A minibinder for a type 1 glutamine amidotransferase

A phenylalanine, one residue from the end of the target chain, offers its aromatic ring at the edge of a site built around a helix of alanines and charged residues. The target is a type 1 glutamine amidotransferase from Hyphomicrobiales, and the binder is a helical miniprotein of 63 residues. All structures and binding outcomes here are computed predictions, and none comes from an assay.

Target sequence: MRLGILQTGHAPDELLENFGDYDLLFRRLLGESTFDYVTYPVVDDIFPDSVESADGWLITGSRYSVNDPDPWIGKLIALIRQIKASGRPMVGICFGHQAIAKALGGAVGENPAGWIAGASEYRTPEGAPDRTLLAWHKEQILTLPGEAEIVSGSSACPHAVLRYGDVALTYQAHPEFTADFIRGLVVTRGQSLTDGIKNRASNADDAEIARARTSAEIATFLKFR

Starting binder: MNYRDFGFKSEEAYRKAAEAGKRILKEKGVSPEQLKELSENPAYVLMAADLLDNGKFLRRFLQ

Folding the sequences together gives this model.
């Protein structure tokens, strides 16, 4: 199965040698042999020829806001609508989670309480524990699209894990981040964070993260049709 | 251990849930070929069953 990675940002230059860029983080998360991967750095205005260029799509995180005026963002929003219309499955992570929501009628804005960084515990709408993932975001989905179903969230981020039937599965947090990667983000991109938020993110522990479960969930959602 | 990541107490409980998942996949009309492919990894069986049950299958085994 061919998986198109719509890369919406780049990792800090300082982290590229040790970790690679965002597409490599997802290939490591999902497994090198799980898909035939192809990367389209849409942030650099490099787009697939059509939705048929891949069998399923994954949209990465970014430093950009989905509300930014940059032309590639508008092109991405249009492509997401075409992917949905084609019936091909897609997964969105952080920025990608927000871009899918915006494309389908939702609204994205700033977190009421500012930055959310580090381990975040999500619960089902009924209050049952769902999973812990590593978060790194200052915006979130404020208004859900009508087709979105909440899988889980928190008081700080109520719309954190969403499902749109068999069309899309999206996560506000980053299953592709390791504790070492997020510590690297604190050093390279954490200058505006408070000391409390920096400490929370730096104390991330891979043993607490539902990475293997979330990896299997993403892979199954994309491949199982 | 993948079983702990799903919230199971043991490998045995995890694999029992995967066997129940296979039965649900069969009942929902999943082809024998696709079920064989999913069954190479108990995690794929669990997540496929969970997706078909709107995210509720895994919780039934943990609650």
């Amino acid at each position: 199965m061919r998986l198109g990675i719509l890369q919406t940002g780049h990792a800090p230059d300082e982290l590229l040698e040790n970790f690679g860029d965002y597409d490599l983080l997802f290939r490591r998360l999902l497994g090198e042999s799980t898909f035939d991967y192809v990367t389209y750095p849409v942030v650099d205005d490099i787009f697939p020829d059509s939705v048929e260029s891949a069998d399923g799509w994954l949209i990465t995180g970014s430093r950009y806001s989905v509300n930014d005026p940059d032309p590639w963002i508008g092109k991405l929003i249009a492509l997401i609508r075409q992917i949905k219309a084609s019936g091909r499955p897609m997964v969105g992570i952080c920025f990608g989670h927000q871009a899918i929501a915006k494309a389908l009628g939702g609204a994205v804005g700033e977190n009421p309480a500012g930055w959310i960084a580090g381990a975040s515990e999500y619960r089902t709408p009924e209050g049952a524990p769902d999973r812990t993932l590593l978060a790194w975001h200052k915006e979130q989905i404020l208004t859900l699209p009508g087709e979105a179903e909440i899988v889980s969230g928190s008081s700080a981020c109520p719309h954190a894990v969403l499902r749109y039937g068999d069309v899309a599965l999206t996560y506000q947090a980053h299953p592709e981040f390791t504790a070492d990667f997020i510590r690297g983000l604190v050093v390279t991109r954490g200058q505006s964070l408070t000391d409390g938020i920096k400490n929370r993110a730096s104390n991330a522990d891979d043993a607490e993260i539902a990475r293997a479960r979330t990896s299997a969930e993403i892979a199954t959602f994309l491949k199982f049709r | 251990m993948n079983y702990r990541d799903f919230g199971f107490k043991s490998e045995e409980a995890y694999r029992k849930a995967a066997e129940a998942g296979k039965r649900i996949l069969k009942e929902k009309g999943v082809s024998p070929e696709q079920l064989k492919e999913l069954s190479e990894n108990p995690a794929y069986v669990l997540m496929a069953a969970d997706l078909l049950d709107n995210g509720k299958f895994l919780r039934r085994f943990l609650q």

In the starting model, binder helix 4 lies along the target helix that runs from Arg211 to Lys223. The binder's Val30, Gln34, Leu38, Ala48 and Leu52 gather around that phenylalanine, Phe224, while helix 1 meets the other end of the site, near target Arg213.

Trial 1. Glutamate in place of the binder's Leu51 is predicted to stabilize the complex. The leucine, on helix 4, rests against target Arg163, Thr220 and Phe221, and its backbone hydrogen-bonds to Arg163. Glutamate instead forms salt bridges with target Arg163 and Arg225, which probably outweigh repulsion from the target's nearby Asp166. Binder Asp5 also gains a backbone hydrogen bond to target Arg213. Glu51 is carried forward.

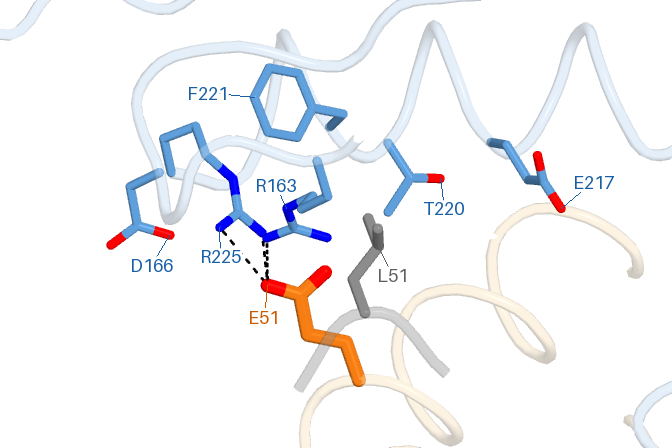
Glutamate (orange) in place of Leu51 (gray), with target residues including Arg163, Asp166 and Arg225 in blue. Throughout, dashed lines are the polar contacts of just the one model drawn; only those that persist from model to model count as bonds in the text.

Trial 2. Methionine in place of Glu37, together with serine in place of Tyr44, is predicted to destabilize the complex greatly. In the best design so far, Glu37 pairs with target Lys223, and Tyr44 covers target Ala216 and Ala219. The variant cannot be placed reliably on the target. Losing either the charge pair or the nonpolar cover could be responsible, and neither substitution is kept.

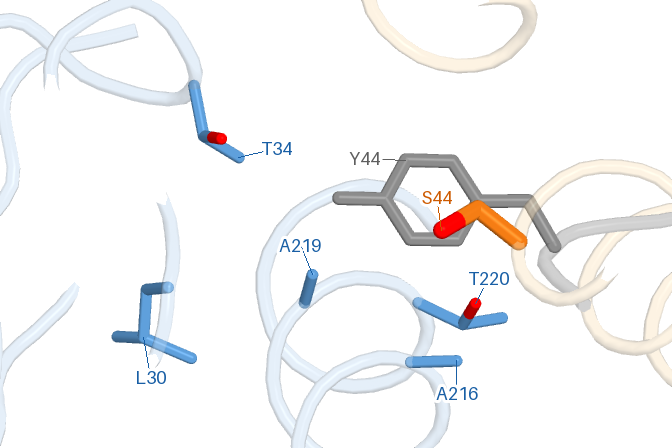
Serine in place of Tyr44, near target Ala216, Ala219 and Thr220.

Trial 3. With phenylalanine in place of Arg59, the prediction is a less stable complex. The arginine, on helix 5, makes a salt bridge with target Glu126 and a hydrogen bond to its backbone. Phenylalanine can do neither and finds no lasting contact. Binder Asp5 also gains contact with target Ala212 but loses its backbone hydrogen bond to Arg213, so the cost may not be purely local. Arg59 stays.

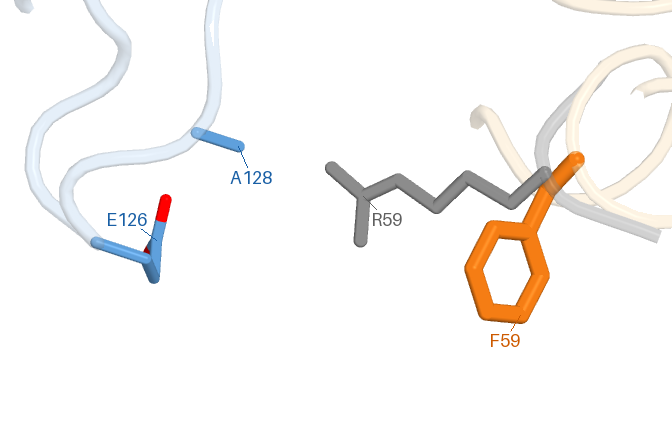
Phenylalanine in place of Arg59, with target Glu126 and Ala128.

Trial 4. Valine in place of Glu51 is predicted to destabilize the complex severely. The glutamate bridges target Arg163 and Arg225, whereas the valine variant has no dependable binding arrangement. A short, uncharged side chain presumably has little to offer this charged patch, and valine's branching close to the backbone also suits helices poorly. Glu51 is retained.

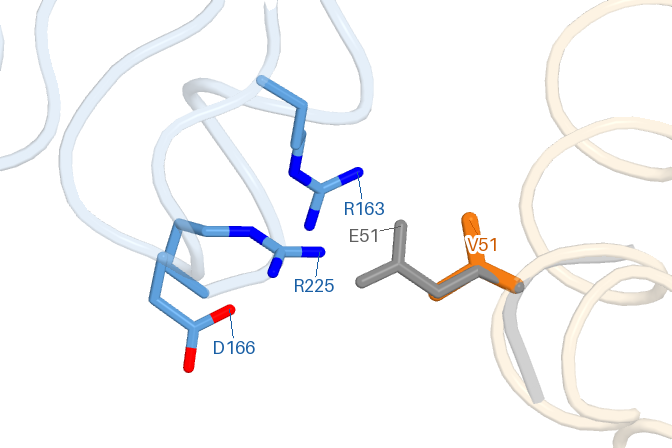
Valine in place of Glu51, laid onto the earlier design's pose beside target Arg163, Asp166 and Arg225.

Trial 5. Putting leucine in place of Asp5 brings a large predicted destabilization. The aspartate, on helix 1, hydrogen-bonds to the backbone of target Arg211, Ala212 and Arg213, the first turn of the target helix. Such a turn has unpaired amide NH groups and a partial positive charge, making a carboxylate a natural cap. Leucine's side chain cannot accept hydrogen bonds, which may be why the binder's placement becomes uncertain. The substitution is dropped.

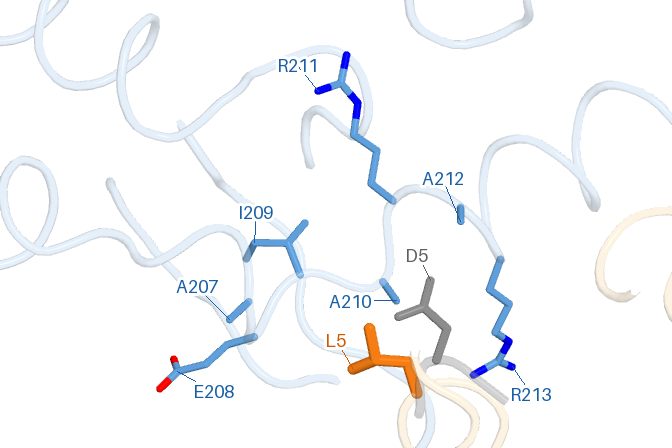
Leucine in place of Asp5, beside the target stretch from Ala207 to Arg213.

Trial 6. Valine in place of Asn2 is predicted to stabilize the complex. Both side chains sit on helix 1 against target Ala212, and valine may be the better partner for alanine's methyl group, though the contacts alone do not explain the gain. Binder Arg59 loses its salt bridge with target Glu126, suggesting that this pairing is dispensable. Val2 joins Glu51 in the best design so far.

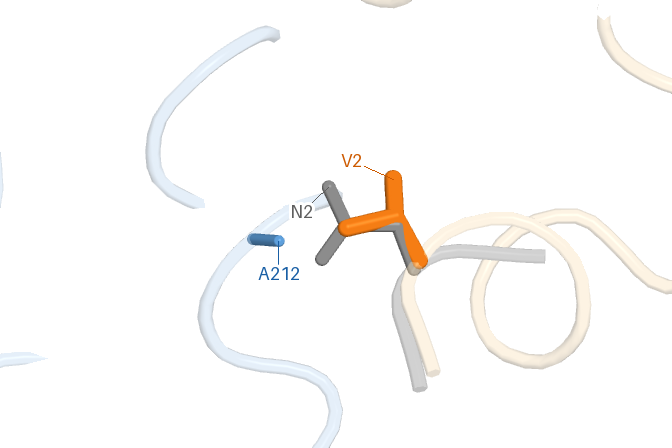
Valine in place of Asn2, next to target Ala212.

Trial 7. Glutamate in place of Phe6 is predicted to destabilize the complex. The ring lies against target Arg213, while glutamate only grazes that arginine despite its opposite charge. Binder Asp5 also loses its contact with target Ala210 and its backbone hydrogen bond to Arg213. New contacts at the far end, including a salt bridge from binder Glu40 to target Lys223, apparently fail to compensate. Phe6 stays.

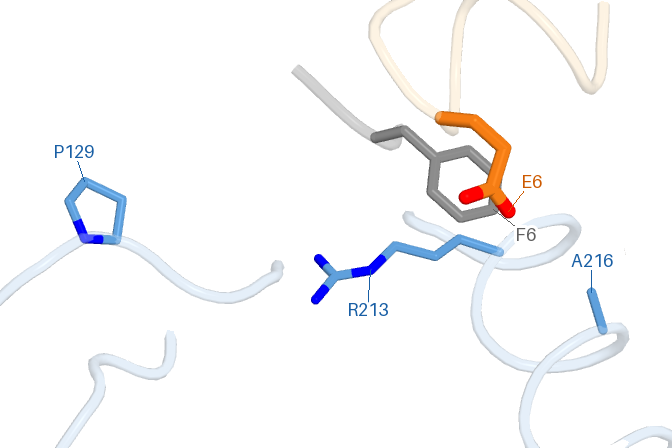
Glutamate in place of Phe6, with target Pro129, Arg213 and Ala216.

Trial 8. Valine in place of Gly7 and methionine in place of Gln34 are together predicted to destabilize the complex sharply. Gly7, in a loop, only brushes target Pro129, and Gln34, on helix 3, leans on target Phe224. No trustworthy model of the new contacts emerges. The loop may need a backbone shape that glycine adopts easily, but this trial cannot separate the substitutions. Both are set aside.

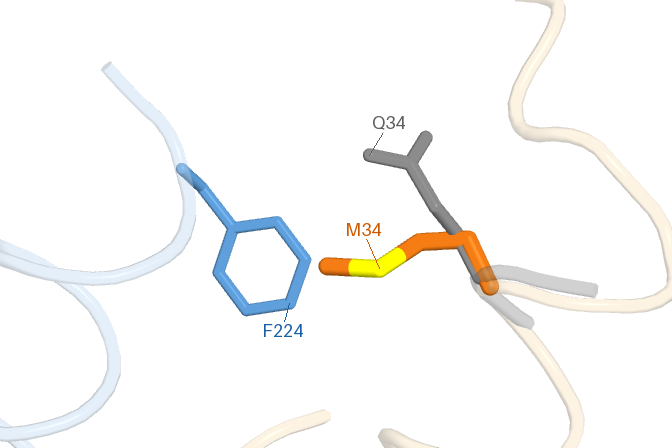
Methionine in place of Gln34, overlaid on the earlier design's pose near target Phe224.

Trial 9. Lysine in place of Glu51 is predicted to leave stability about unchanged. Lysine gives up the salt bridges to target Arg163 and Arg225, but pairs with target Asp166 and hydrogen-bonds to the backbone of Phe224. Because this patch carries both charges, a long side chain of either sign seems able to find a partner, an option that leucine and valine lack. The best design so far keeps Glu51.

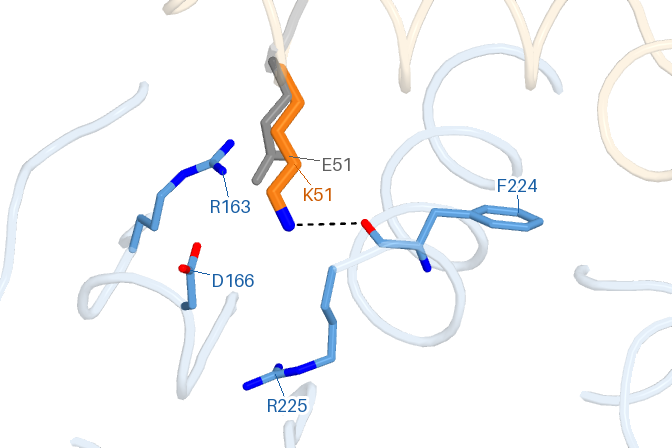
Lysine in place of Glu51, among target Arg163, Asp166, Phe224 and Arg225.

Trial 10. With lysine in place of Asp5, the complex is predicted to be strongly destabilized. The aspartate hydrogen-bonds to the backbone of target Ala212 and Arg213, and the lysine variant settles into no convincing position. A positive amine is probably a poor match for both the start of a helix and the arginines there. Like the leucine result, this points to a need for a hydrogen-bond acceptor, and lysine is not kept.

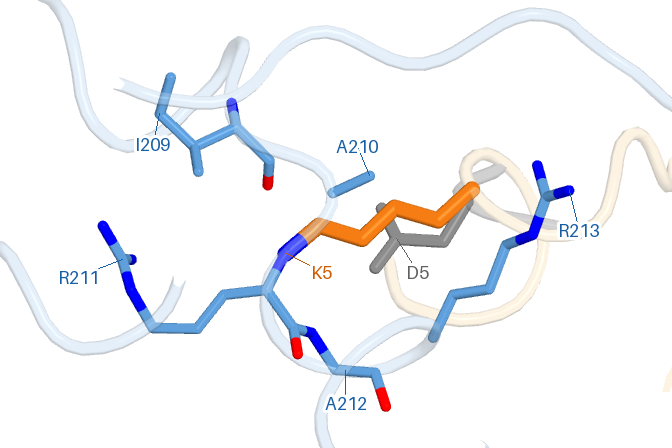
Lysine in place of Asp5, superimposed on the earlier design's pose beside target Ile209 to Arg213.

Trial 11. Valine in place of Phe6 is predicted to destabilize the complex by a wide margin. Valine hardly reaches target Arg213, and the neighboring binder Asp5 stops packing against that residue too. Since both a charged and a small nonpolar replacement fall short, the likely requirement is a broad surface for the arginine to lie against. Phe6 remains.

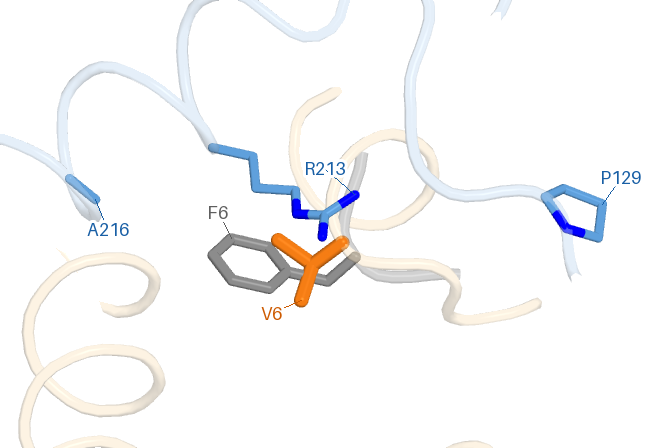
Valine in place of Phe6, near target Pro129, Arg213 and Ala216.

Trial 12. Tryptophan in place of Tyr44, combined with arginine in place of Met47, gives a large predicted destabilization. Tryptophan keeps tyrosine's contacts and adds target Thr34 and Phe224. Arginine, like methionine, lies on target Ala216, Glu217 and Thr220, but brings positive charge close to target Arg163. The binder shifts, its Glu51 loses the salt bridge to target Arg225, and its Asp5 loses the backbone hydrogen bond to target Arg213. Bulk, repulsion or both could be at fault, and neither substitution is kept.

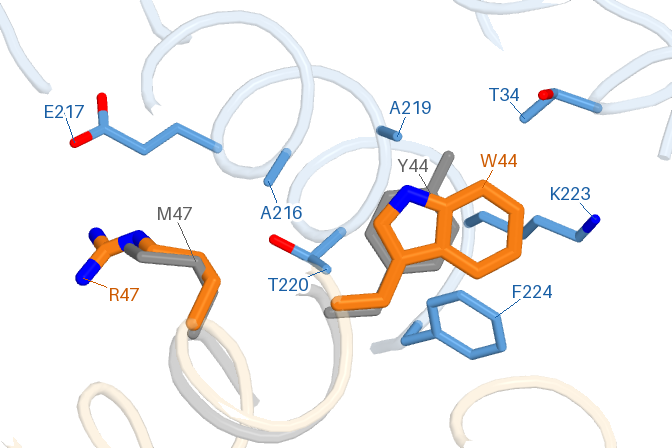
Tryptophan in place of Tyr44 and arginine in place of Met47, with target residues including Thr34, Ala216, Glu217, Thr220 and Phe224.

Trial 13. Isoleucine in place of Ala43 is predicted to destabilize the complex greatly. The alanine, on helix 4, makes only glancing contact with target Ala216, and the variant's position on the target is unresolved. Light contact need not mean spare room: a larger, branched side chain may crowd the interface or the binder's own fold. Ala43 stays.

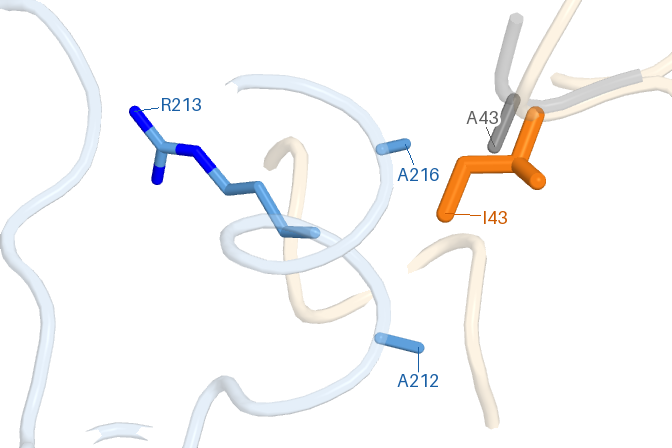
Isoleucine in place of Ala43, with target Ala212, Arg213 and Ala216.

Trial 14. Methionine in place of both Gln34 and Tyr44 is predicted to stabilize the complex. Met34 has less contact with target Phe224 than glutamine does, while Met44 preserves the packing against target Ala216, Ala219 and Thr220 and extends it to Lys223. A flexible nonpolar chain may follow this helix surface better than a rigid ring, although neither substitution can be credited alone. Both are carried forward. Met34's presence here also casts suspicion on Val7 in trial 8.

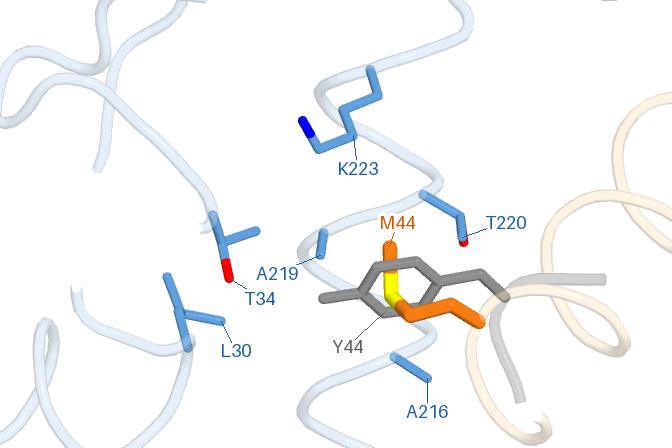
Methionine in place of Tyr44, beside target Ala216, Ala219, Thr220 and Lys223.

Trial 15. Asparagine in place of Met47 destabilizes the predicted complex. Methionine spans target Ala216, Glu217 and Thr220, and the shorter, polar asparagine loses Ala216. Binder Glu51 also stops packing against target Arg225, although binder Val30 and Met34 gain contact with target Phe224, and binder Glu37 with target Lys223. Poorer nonpolar cover of the middle of the helix is a plausible cause. Met47 is retained.

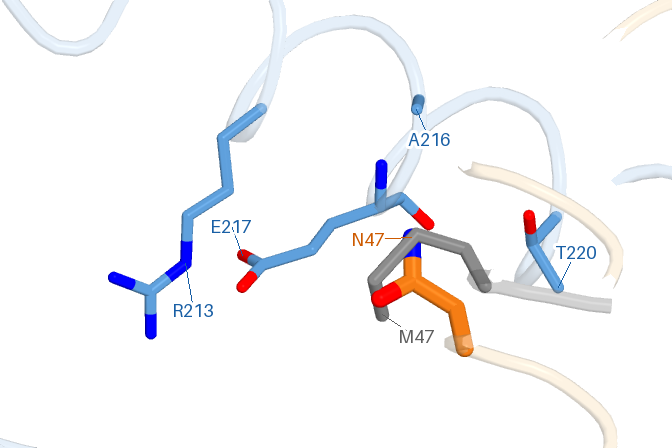
Asparagine in place of Met47, with target Arg213, Ala216, Glu217 and Thr220.

Trial 16. Glutamate in place of Asp5 is predicted to stabilize the complex. In the best design so far, the aspartate touches target Ala210 and Arg213 and bonds to Arg213 through its own backbone, but its side chain no longer caps the helix. Glutamate keeps those contacts, adds packing against Ala212, and hydrogen-bonds to the backbone of target Arg211, Ala212 and Arg213. Its extra methylene probably brings the carboxylate within easier reach of that turn. Glu5 is kept.

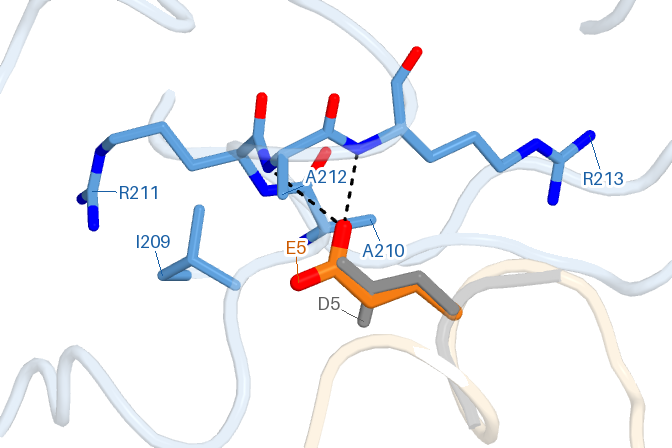
Glutamate in place of Asp5, beside target Ala210, Arg211, Ala212 and Arg213.

The best design overall comes from trial 16 and differs from the start by Val2, Glu5, Met34, Met44 and Glu51. Its complex is predicted to be far more stable than the starting one, and its interface is modelled with confidence.

Final binder: MVYREFGFKSEEAYRKAAEAGKRILKEKGVSPEMLKELSENPAMVLMAADELDNGKFLRRFLQ

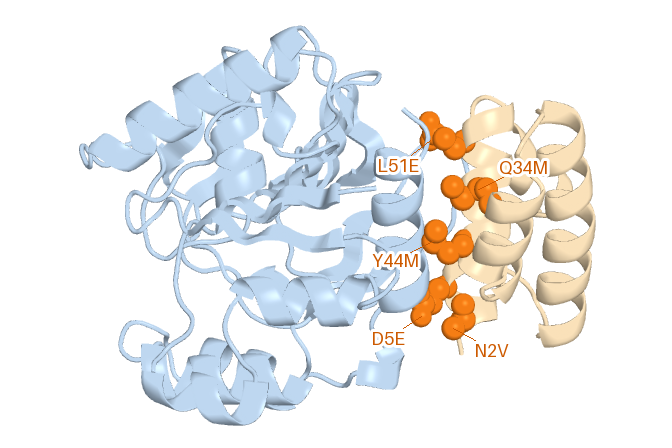
The whole final complex, with the target in pale blue, the binder in pale orange and the side chains that differ from the start as orange spheres.

The predictions favor a binder that engages the whole length of the target helix. At its first turn, they favor a carboxylate at binder position 5, with glutamate ahead of aspartate, supported by Phe6 against target Arg213 and Val2 against target Ala212. Along the helix, they favor long nonpolar side chains, with methionine at binder positions 44 and 47, though position 44 is only ever changed alongside another. At the far end, binder Leu38, Ala48 and Leu52 surround target Phe224, and binder Glu37 pairs with target Lys223. Position 51 does best with a long charged residue, either glutamate or lysine.

The predictions disfavor a nonpolar or positive side chain at binder position 5, loss of the ring at 6, added bulk at 43, a short polar residue at 47, a nonpolar one at 51 and phenylalanine at 59. The paired trials suggest, less firmly, keeping Gly7 and Glu37 and avoiding serine or tryptophan at 44 and arginine at 47.